# Side-chain replacements at a nanobody interface with a nuclear transport factor 2 family protein

The target is a nuclear transport factor 2 family protein from Myxococcaceae.

Target sequence: MLKPLATCLMLLALAAHAAAPKPEDAVIEALHAGCEAFRTGNESLAAGFLGDGFTLTDTSGNVTTREQTLLELRNKEPRYEVFRNHDMKVRLYGDTAVVNGITSLKGVAGGKPFTSELRFTDTLIKRNGKWRLVASHVSPLPKPKEEKQGRAAPAGR

Starting nanobody, numbered sequentially along the chain: QVQLVESGGGLVQAGGSLRLSCAASGWTFSVSIMGWYRQAPGKQRELVAAIRSDGSTNYGDSVKGRFTISRGNAKNTVYLQMNSLSVEDTAVYYCARWVPLLYDASGEPIAAYWGQGTQVTVSS

Co-folded model of the target and the binder:
């Protein structure tokens, strides 16, 4: 029973001895969970992540609502293979968070593969101990040329 | 599944008018940016007009003032009213639909869905 997981038990103890999670970590974790819901097309998880009155302003200035976003997800169009947030900077204002970061996307839309690199500003509100996304605004970034650097280190860690 | 079906093309005399329709199936129509492209023989496909969910519009320079794009969200249909037609407007006209969050290397939104096209022929 003292396998690499004796190190894992020590890592659990070390995690308990590591500095308490910062409030910003909960926001980042919520955003990662939201990305996974979108990547997998899990409407139920996405509905729990998107707050009441959620809007997304996209790269063309078009605005979509929570209901419209969930409908796109249910239809799985587009279908995502990568939906990953990174380089996130969190600012907390009590139960409100503002996050700037980058979203890397890869998937298929209308039968065609695509990639997108988006700078975002997200606003989240904490309700019942959970952070929910209530607004997102994105702008396009220059895309990496054909290099597959989007294969980041395994995120699971 | 999203499908786009154009109609209303045909033969028209110079100076005349024609109205194209694009029926979109799929319930994400109201959130999509819709548009019309055209391709004349031997030329590259070009943007004619685009319309956002809020009704705001963009037009190609060669059609500004003559063409009007509109959408009927209750009917899931996009229209192109073409006035003052000339032989230079002869082309296959395609209905197109953009998907949010997608853009090309130039930063332009990507049209992800295309119809089969409808021929417009303007005779002198």
């Amino acid at each position: 029973m003292l396998k690499p997981l004796a190190t894992c038990l020590m890592l659990l103890a070390l995690a308990a001895h590591a500095a308490a999670p910062k409030p910003e970590d909960a926001v980042i974790e919520a955003l990662h969970a939201g990305c996974e819901a979108f990547r997998t097309g899990n409407e139920s998880l996405a509905a729990g992540f998107l707050g009441d009155g959620f809007t997304l302003t996209d790269t063309s200035g078009n605005v979509t609502t929570r209901e419209q976003t969930l409908l796109e997800l249910r239809n799985k169009e587009p279908r995502y293979e990568v939906f990953r947030n990174h380089d996130m900077k969190v600012r907390l204002y009590g139960d409100t968070a503002v996050v700037n970061g980058i979203t890397s996307l890869k998937g298929v839309a209308g039968g065609k593969p695509f990639t997108s690199e988006l700078r975002f500003t997200d606003t989240l509100i904490k309700r019942n101990g959970k952070w929910r996304l209530v607004a997102s605004h994105v702008s396009p970034l220059p895309k990496p040329k054909e290099e597959k650097q989007g294969r980041a280190a395994p995120a699971g860690r | 599944q999203v499908q786009l079906v154009e109609s209303g093309g045909g033969l028209v005399q110079a100076g005349g008018s024609l109205r194209l329709s694009c029926a979109a199936s799929g319930w994400t129509f109201s959130v999509s940016i819709m548009g019309w492209y055209r391709q004349a023989p031997g030329k590259q496909r070009e943007l004619v007009a685009a319309i956002r969910s809020d009704g705001s519009t963009n037009y190609g320079d060669s059609v500004k003032g003559r063409f009007t794009i509109s959408r009927g969200n209750a009917k899931n249909t996009v229209y192109l009213q073409m006035n003052s037609l000339s032989v230079e407007d002869t082309a296959v006209y395609y209905c197109a639909r953009w998907v949010p969050l997608l853009y090309d290397a130039s930063g332009e939104p990507i049209a992800a869905y295309w119809g089969q096209g409808t021929q417009v022929t303007v005779s002198s």

All structures and outcomes described here come from computation, not from measurement.

## CDR3 and CDR2 at target residues 58–60

In the first trial, P100L makes predicted binding weaker. In the starting design, CDR3 Pro100 rests against Asp58 on a target strand. The leucine variant cannot be placed reliably on the target, so any explanation is an inference: proline may hold the loop in a useful shape, or the site may suit only a compact side chain.

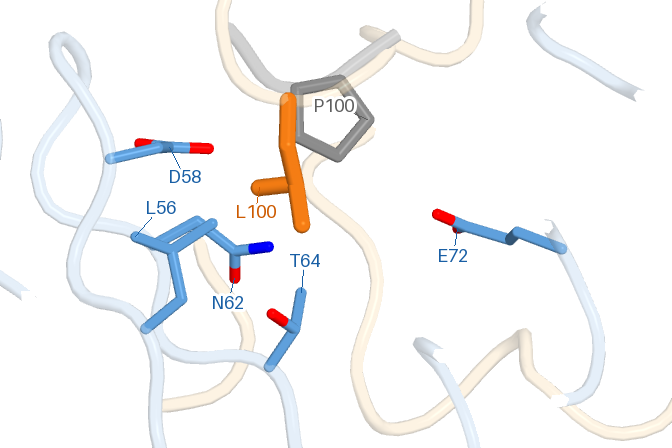
P100L near target Leu56, Asp58 and Asn62, with the old side chain in gray, the new one in orange and target residues in blue. Dashes in these pictures mark polar contacts in a single prediction; the text counts only contacts that most of the models share.

In our computational screen, R52G is predicted to weaken binding. CDR2 Arg52 donates a hydrogen bond to the backbone of target Ser60. Glycine has no side chain to make that bond and also loosens the backbone, and either effect could explain why no dependable binding mode emerges.

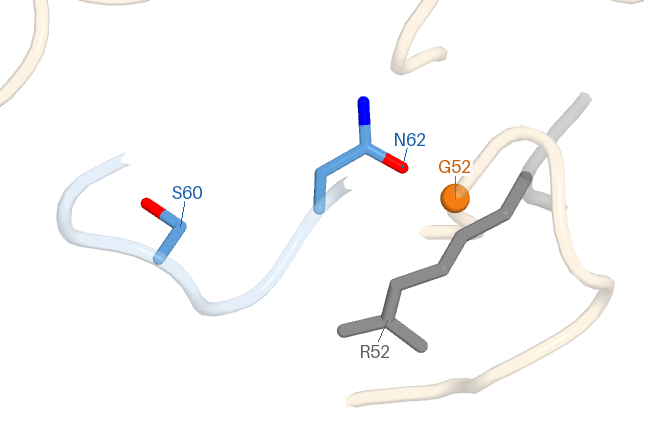
R52G beside target Ser60 and Asn62.

## CDR1 along the target helix

If W27H is tested, it is expected to come out about level with the running best, still the starting design. Binder Trp27 lies against Leu71 on the target helix, and histidine keeps that contact while reaching target Asn75. The nanobody shifts, bringing its Thr28 against target Leu71 and its Ser53 into a hydrogen bond with the target's Val63 backbone. A smaller aromatic ring seems sufficient, although the added contacts bring no evident advantage.

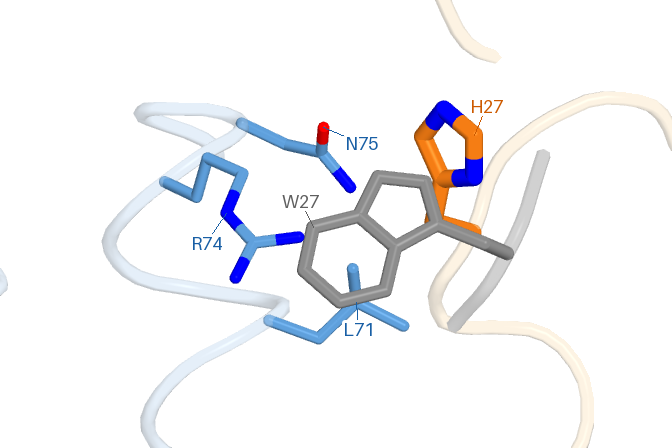
W27H with target Leu71, Arg74 and Asn75.

The computed result for V31L is essentially unaltered binding. Binder Val31 touches target Gln68 and hydrogen-bonds through its backbone to target Asn62. Leucine retains the first contact but loses the bond as the binder moves, suggesting some tolerance in how CDR1 sits.

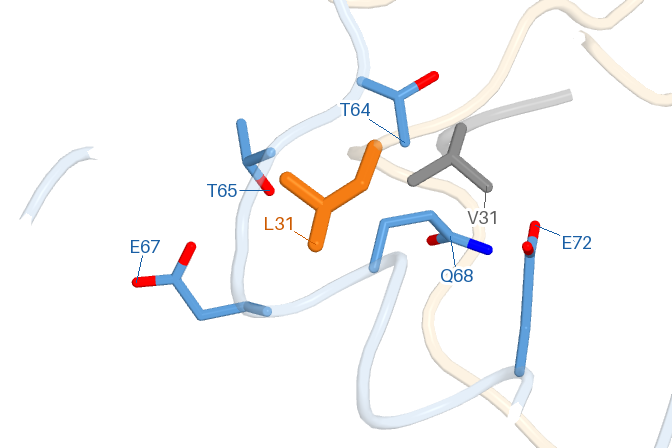
V31L near target Thr64, Gln68 and Glu72.

Next to the running best, the T28P variant is modelled to bind about equally well. Binder Thr28 has no consistent partner, whereas proline meets target Leu71. In the altered orientation, binder Tyr37, Leu47 and Arg52 reach the target's C-terminal tail, but the backbone of binder Ser53 loses its hydrogen bond to target Asn62. The gains and the loss may cancel. None of these CDR1 replacements is kept.

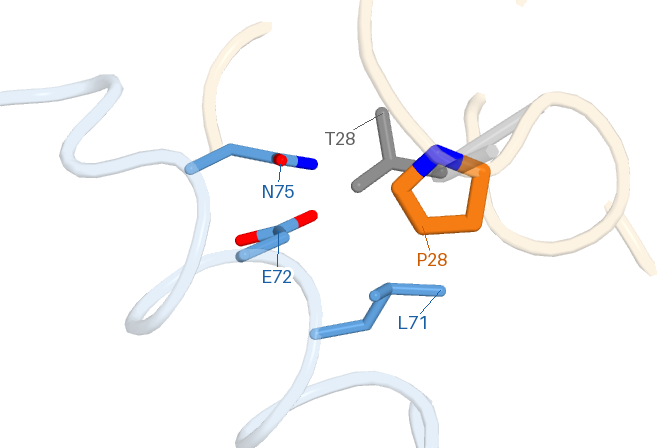
T28P beside target Leu71, Glu72 and Asn75.

## CDR3 across the target's strands and loops

What A112P does to predicted binding is leave it much as it is. Both alanine and proline at binder position 112 sit against target Ala109, so either small nonpolar residue appears adequate. Binder Arg52 gains a contact with target Asn62, and binder Ser53 a hydrogen bond to the target's Val63 backbone, but the starting design remains the running best.

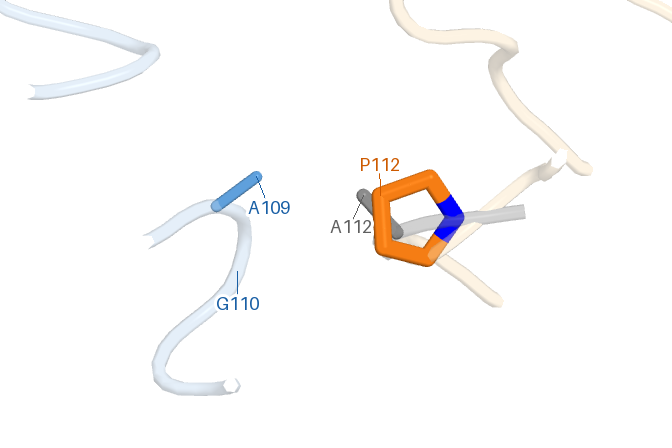
A112P with target Ala109 and Gly110.

Y103V makes predicted binding stronger. Binder Tyr103 spreads over target Ser116, Leu118, Pro140 and Lys143, hydrogen-bonding to the backbones of target Glu117 and Leu141 and, through its own backbone, to Lys143. Valine instead settles against target Thr59, Ser116 and Leu118, with a backbone hydrogen bond to Ser116.

As the nanobody repositions, its Leu101 reaches target Phe83 and its Ala105 forms a backbone-to-backbone hydrogen bond with target Lys143, while its Trp27 leaves target Leu71. The smaller, β-branched residue plausibly lets CDR3 seat better against the target's strands, outweighing the loss of tyrosine's interactions. Y103V is carried forward.

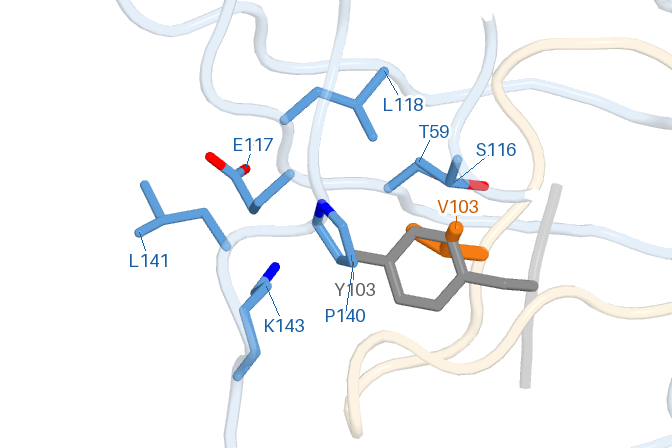
Y103V among target Thr59, Ser116, Leu118, Pro140 and Lys143.

The screen predicts that E108D leaves binding about unchanged from the new running best. Binder Glu108 touches Arg151 in the target's tail, whereas the shorter aspartate finds no lasting partner. The bond between binder Ala105 and target Lys143 also disappears, which suggests that neither interaction is essential. Glutamate stays.

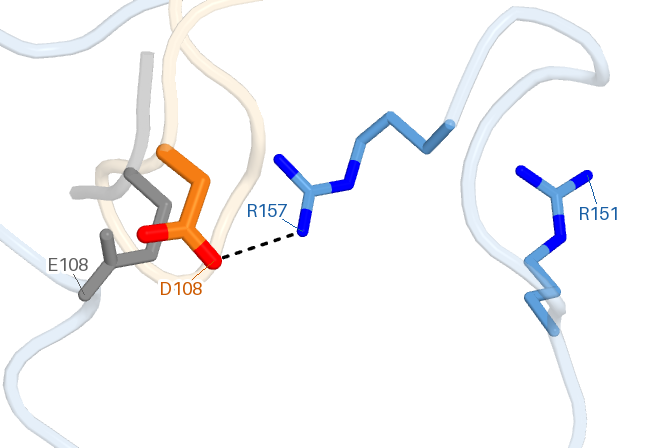
E108D with target Arg151 and Arg157.

Put to the test, Y113N is expected to finish roughly level with the running best. Binder Tyr113 hydrogen-bonds to target Glu77 and lies against both that residue and target Gly110. Asparagine only grazes Gly110. Meanwhile, binder Arg97 switches its salt bridge from target Glu72 to Glu77, possibly compensating for the missing tyrosine. The replacement is not adopted.

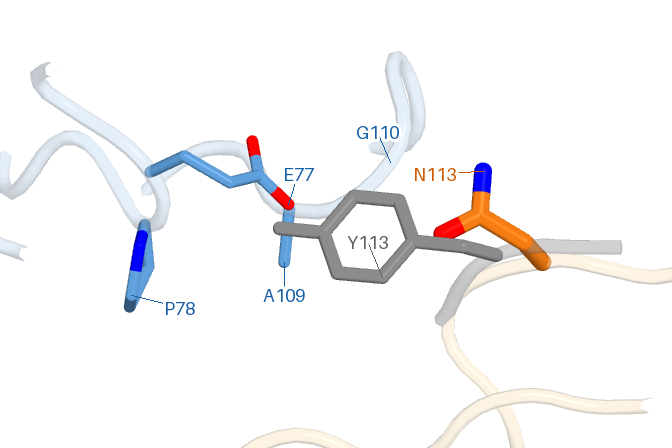
Y113N near target Glu77, Pro78 and Gly110.

For W98I, the computation gives far weaker binding. Binder Trp98 makes only glancing contact with target Ala152, yet the isoleucine variant has no well-defined position on the target. Direct contacts do not explain this result. The large indole ring may support the shape of CDR3 itself.

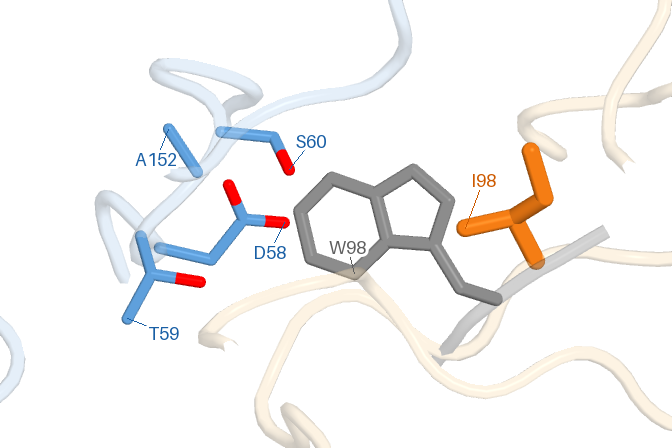
W98I with target Asp58, Thr59, Ser60 and Ala152.

## CDR1 near target Asn75

Compared with the running best, the G26P variant is predicted to bind better. Glycine and proline at binder position 26 both just brush target Asn75, so the contacts offer no explanation. One possibility is that proline restricts a flexible backbone and lowers the cost of ordering CDR1 on binding. The running best becomes G26P/Y103V.

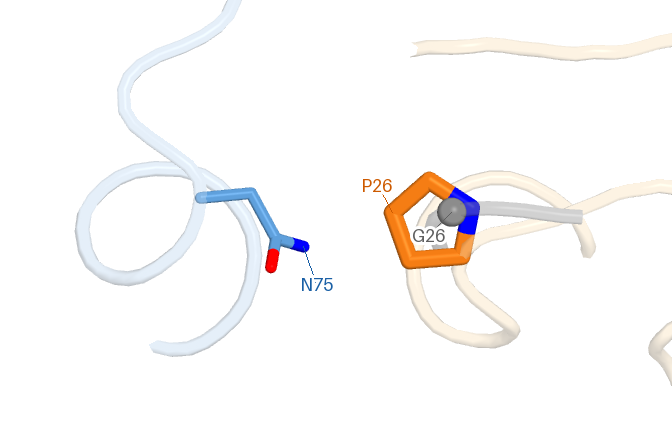
G26P beside target Asn75.

## CDR3 from position 100 to 113

The modelled effect of P109Y is to weaken binding greatly. Binder Pro109 sits against Ser60 in a target loop, and with tyrosine the model yields no trustworthy complex. The bulky ring may not fit there, or CDR3 may depend on the bend that proline imposes.

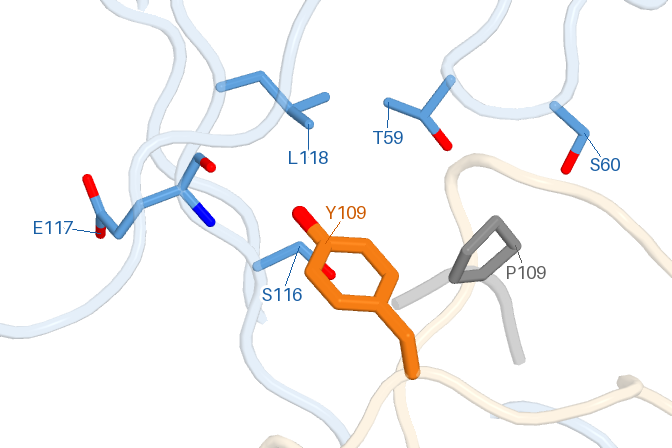
P109Y, overlaid on the earlier design's pose, near target Thr59, Ser60 and Leu118.

S106W makes predicted binding little different. Binder Ser106 scarcely reaches target Pro142, while tryptophan lies against target Lys148 and Arg151, and binder Glu108 gains a salt bridge to Lys148. Aromatic rings often pair well with cationic side chains, but these belong to a probably mobile tail, where contacts may be worth little. Serine is retained.

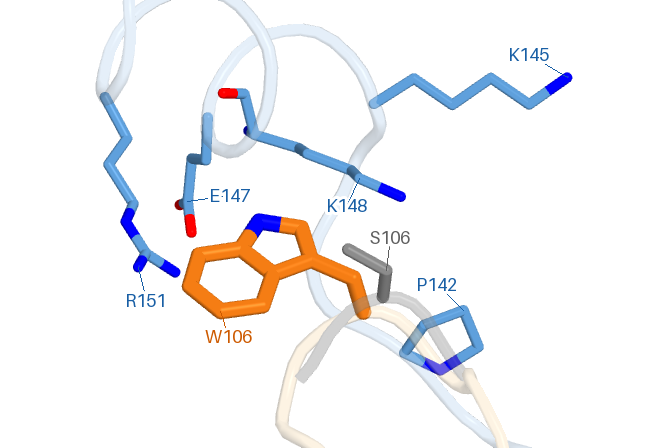
S106W with target Pro142, Lys148 and Arg151.

In the screen, P100N is predicted to weaken binding sharply. It removes the binder proline that rests on target Asp58, and no reliable arrangement of the two proteins results. Asparagine could in principle hydrogen-bond to aspartate, but polar asparagine and nonpolar leucine both fall behind, pointing to proline's ring and backbone geometry as the likely requirement.

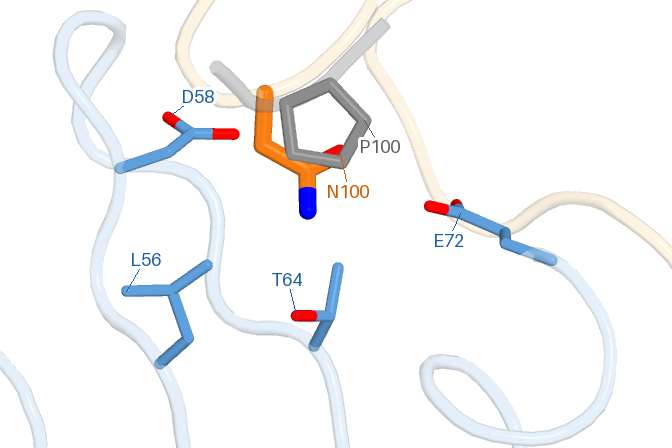
P100N near target Leu56, Asp58 and Thr64.

If Y113R is tested, it is expected to come out far behind the running best. Binder Tyr113 here hydrogen-bonds to target Glu77 and also contacts target Ala109 and Gly110. Arginine might seem a natural partner for the glutamate, but the variant's placement is uncertain. Since asparagine is tolerated, albeit before G26P, losing the ring is unlikely to be the whole cause. A long cationic side chain may fit poorly or repel binder Arg97.

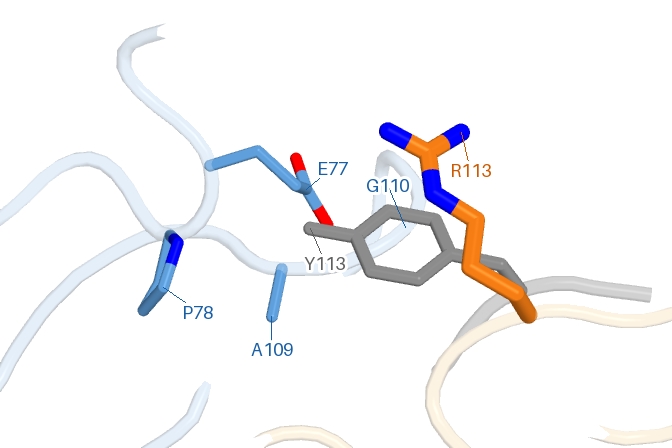
Y113R beside target Glu77, Ala109 and Gly110.

## CDR1 at target Asn62

The computed outcome for I33L is tighter binding. Isoleucine and leucine at binder position 33 both press against Asn62 on a target strand, but with leucine the backbone of binder Val31 regains the hydrogen bond to Asn62 seen in the starting design. Moving the side chain's branch point outward may let CDR1 settle into a better geometry for that bond. I33L is kept.

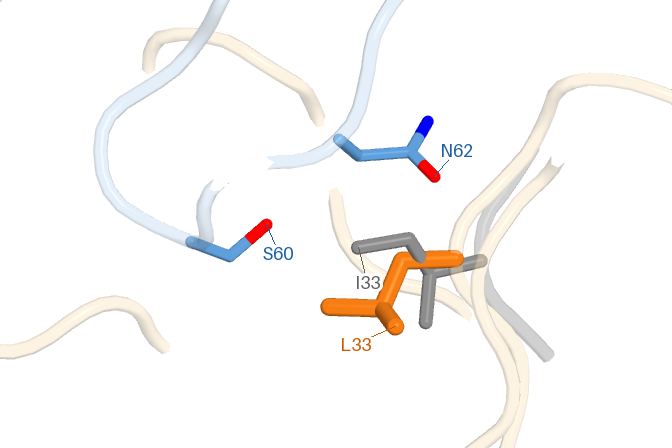
I33L with target Ser60 and Asn62.

## The interface as a whole

The best design of the series is G26P/I33L/Y103V. It is predicted to bind far better than the starting design, although confidence in its modelled interface is only moderate.

Final sequence: QVQLVESGGGLVQAGGSLRLSCAASPWTFSVSLMGWYRQAPGKQRELVAAIRSDGSTNYGDSVKGRFTISRGNAKNTVYLQMNSLSVEDTAVYYCARWVPLLVDASGEPIAAYWGQGTQVTVSS

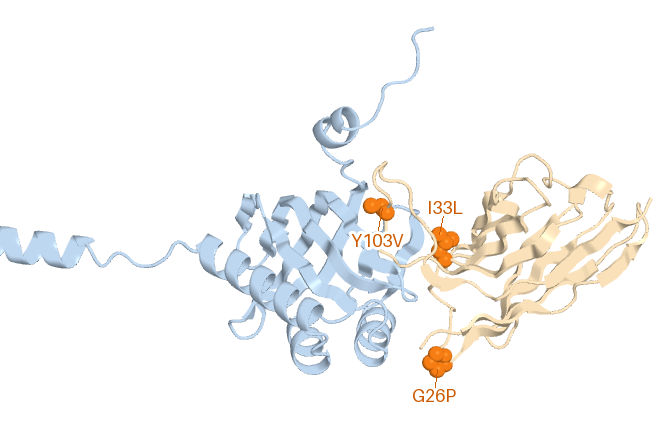
The whole final complex, with the target in pale blue, the binder in pale orange and the side chains changed by G26P/I33L/Y103V as orange spheres.

The predictions favor a nonpolar stretch of CDR3 seated against the target's strands. Binder Leu101 lies among target Leu56, Phe83, Leu105, Leu118 and Val138, with binder Leu102 on target Phe114 and binder Val99 on the target's loop residue Pro78. At binder position 103, compact valine is preferred to tyrosine, and the backbones of positions 101 and 103 both hydrogen-bond to target Ser116.

Around target Ser60, Asn62 and Val63, the favored binder supplies hydrogen bonds from Arg52, Ser53 and the Val31 backbone, with leucine at position 33. Along the target helix, it has proline at 26 and an aromatic residue at 27, while its Arg97 and Tyr113 engage target Glu72 and Glu77, respectively.

The predictions argue against leucine or asparagine at binder position 100, tyrosine at 109, isoleucine at 98, glycine at 52 and arginine at 113, and they show no clear benefit from added contacts with the target's tail. They favor keeping the CDR3 prolines and Trp98, which probably shape the loop, and refining the fit with modestly sized nonpolar side chains.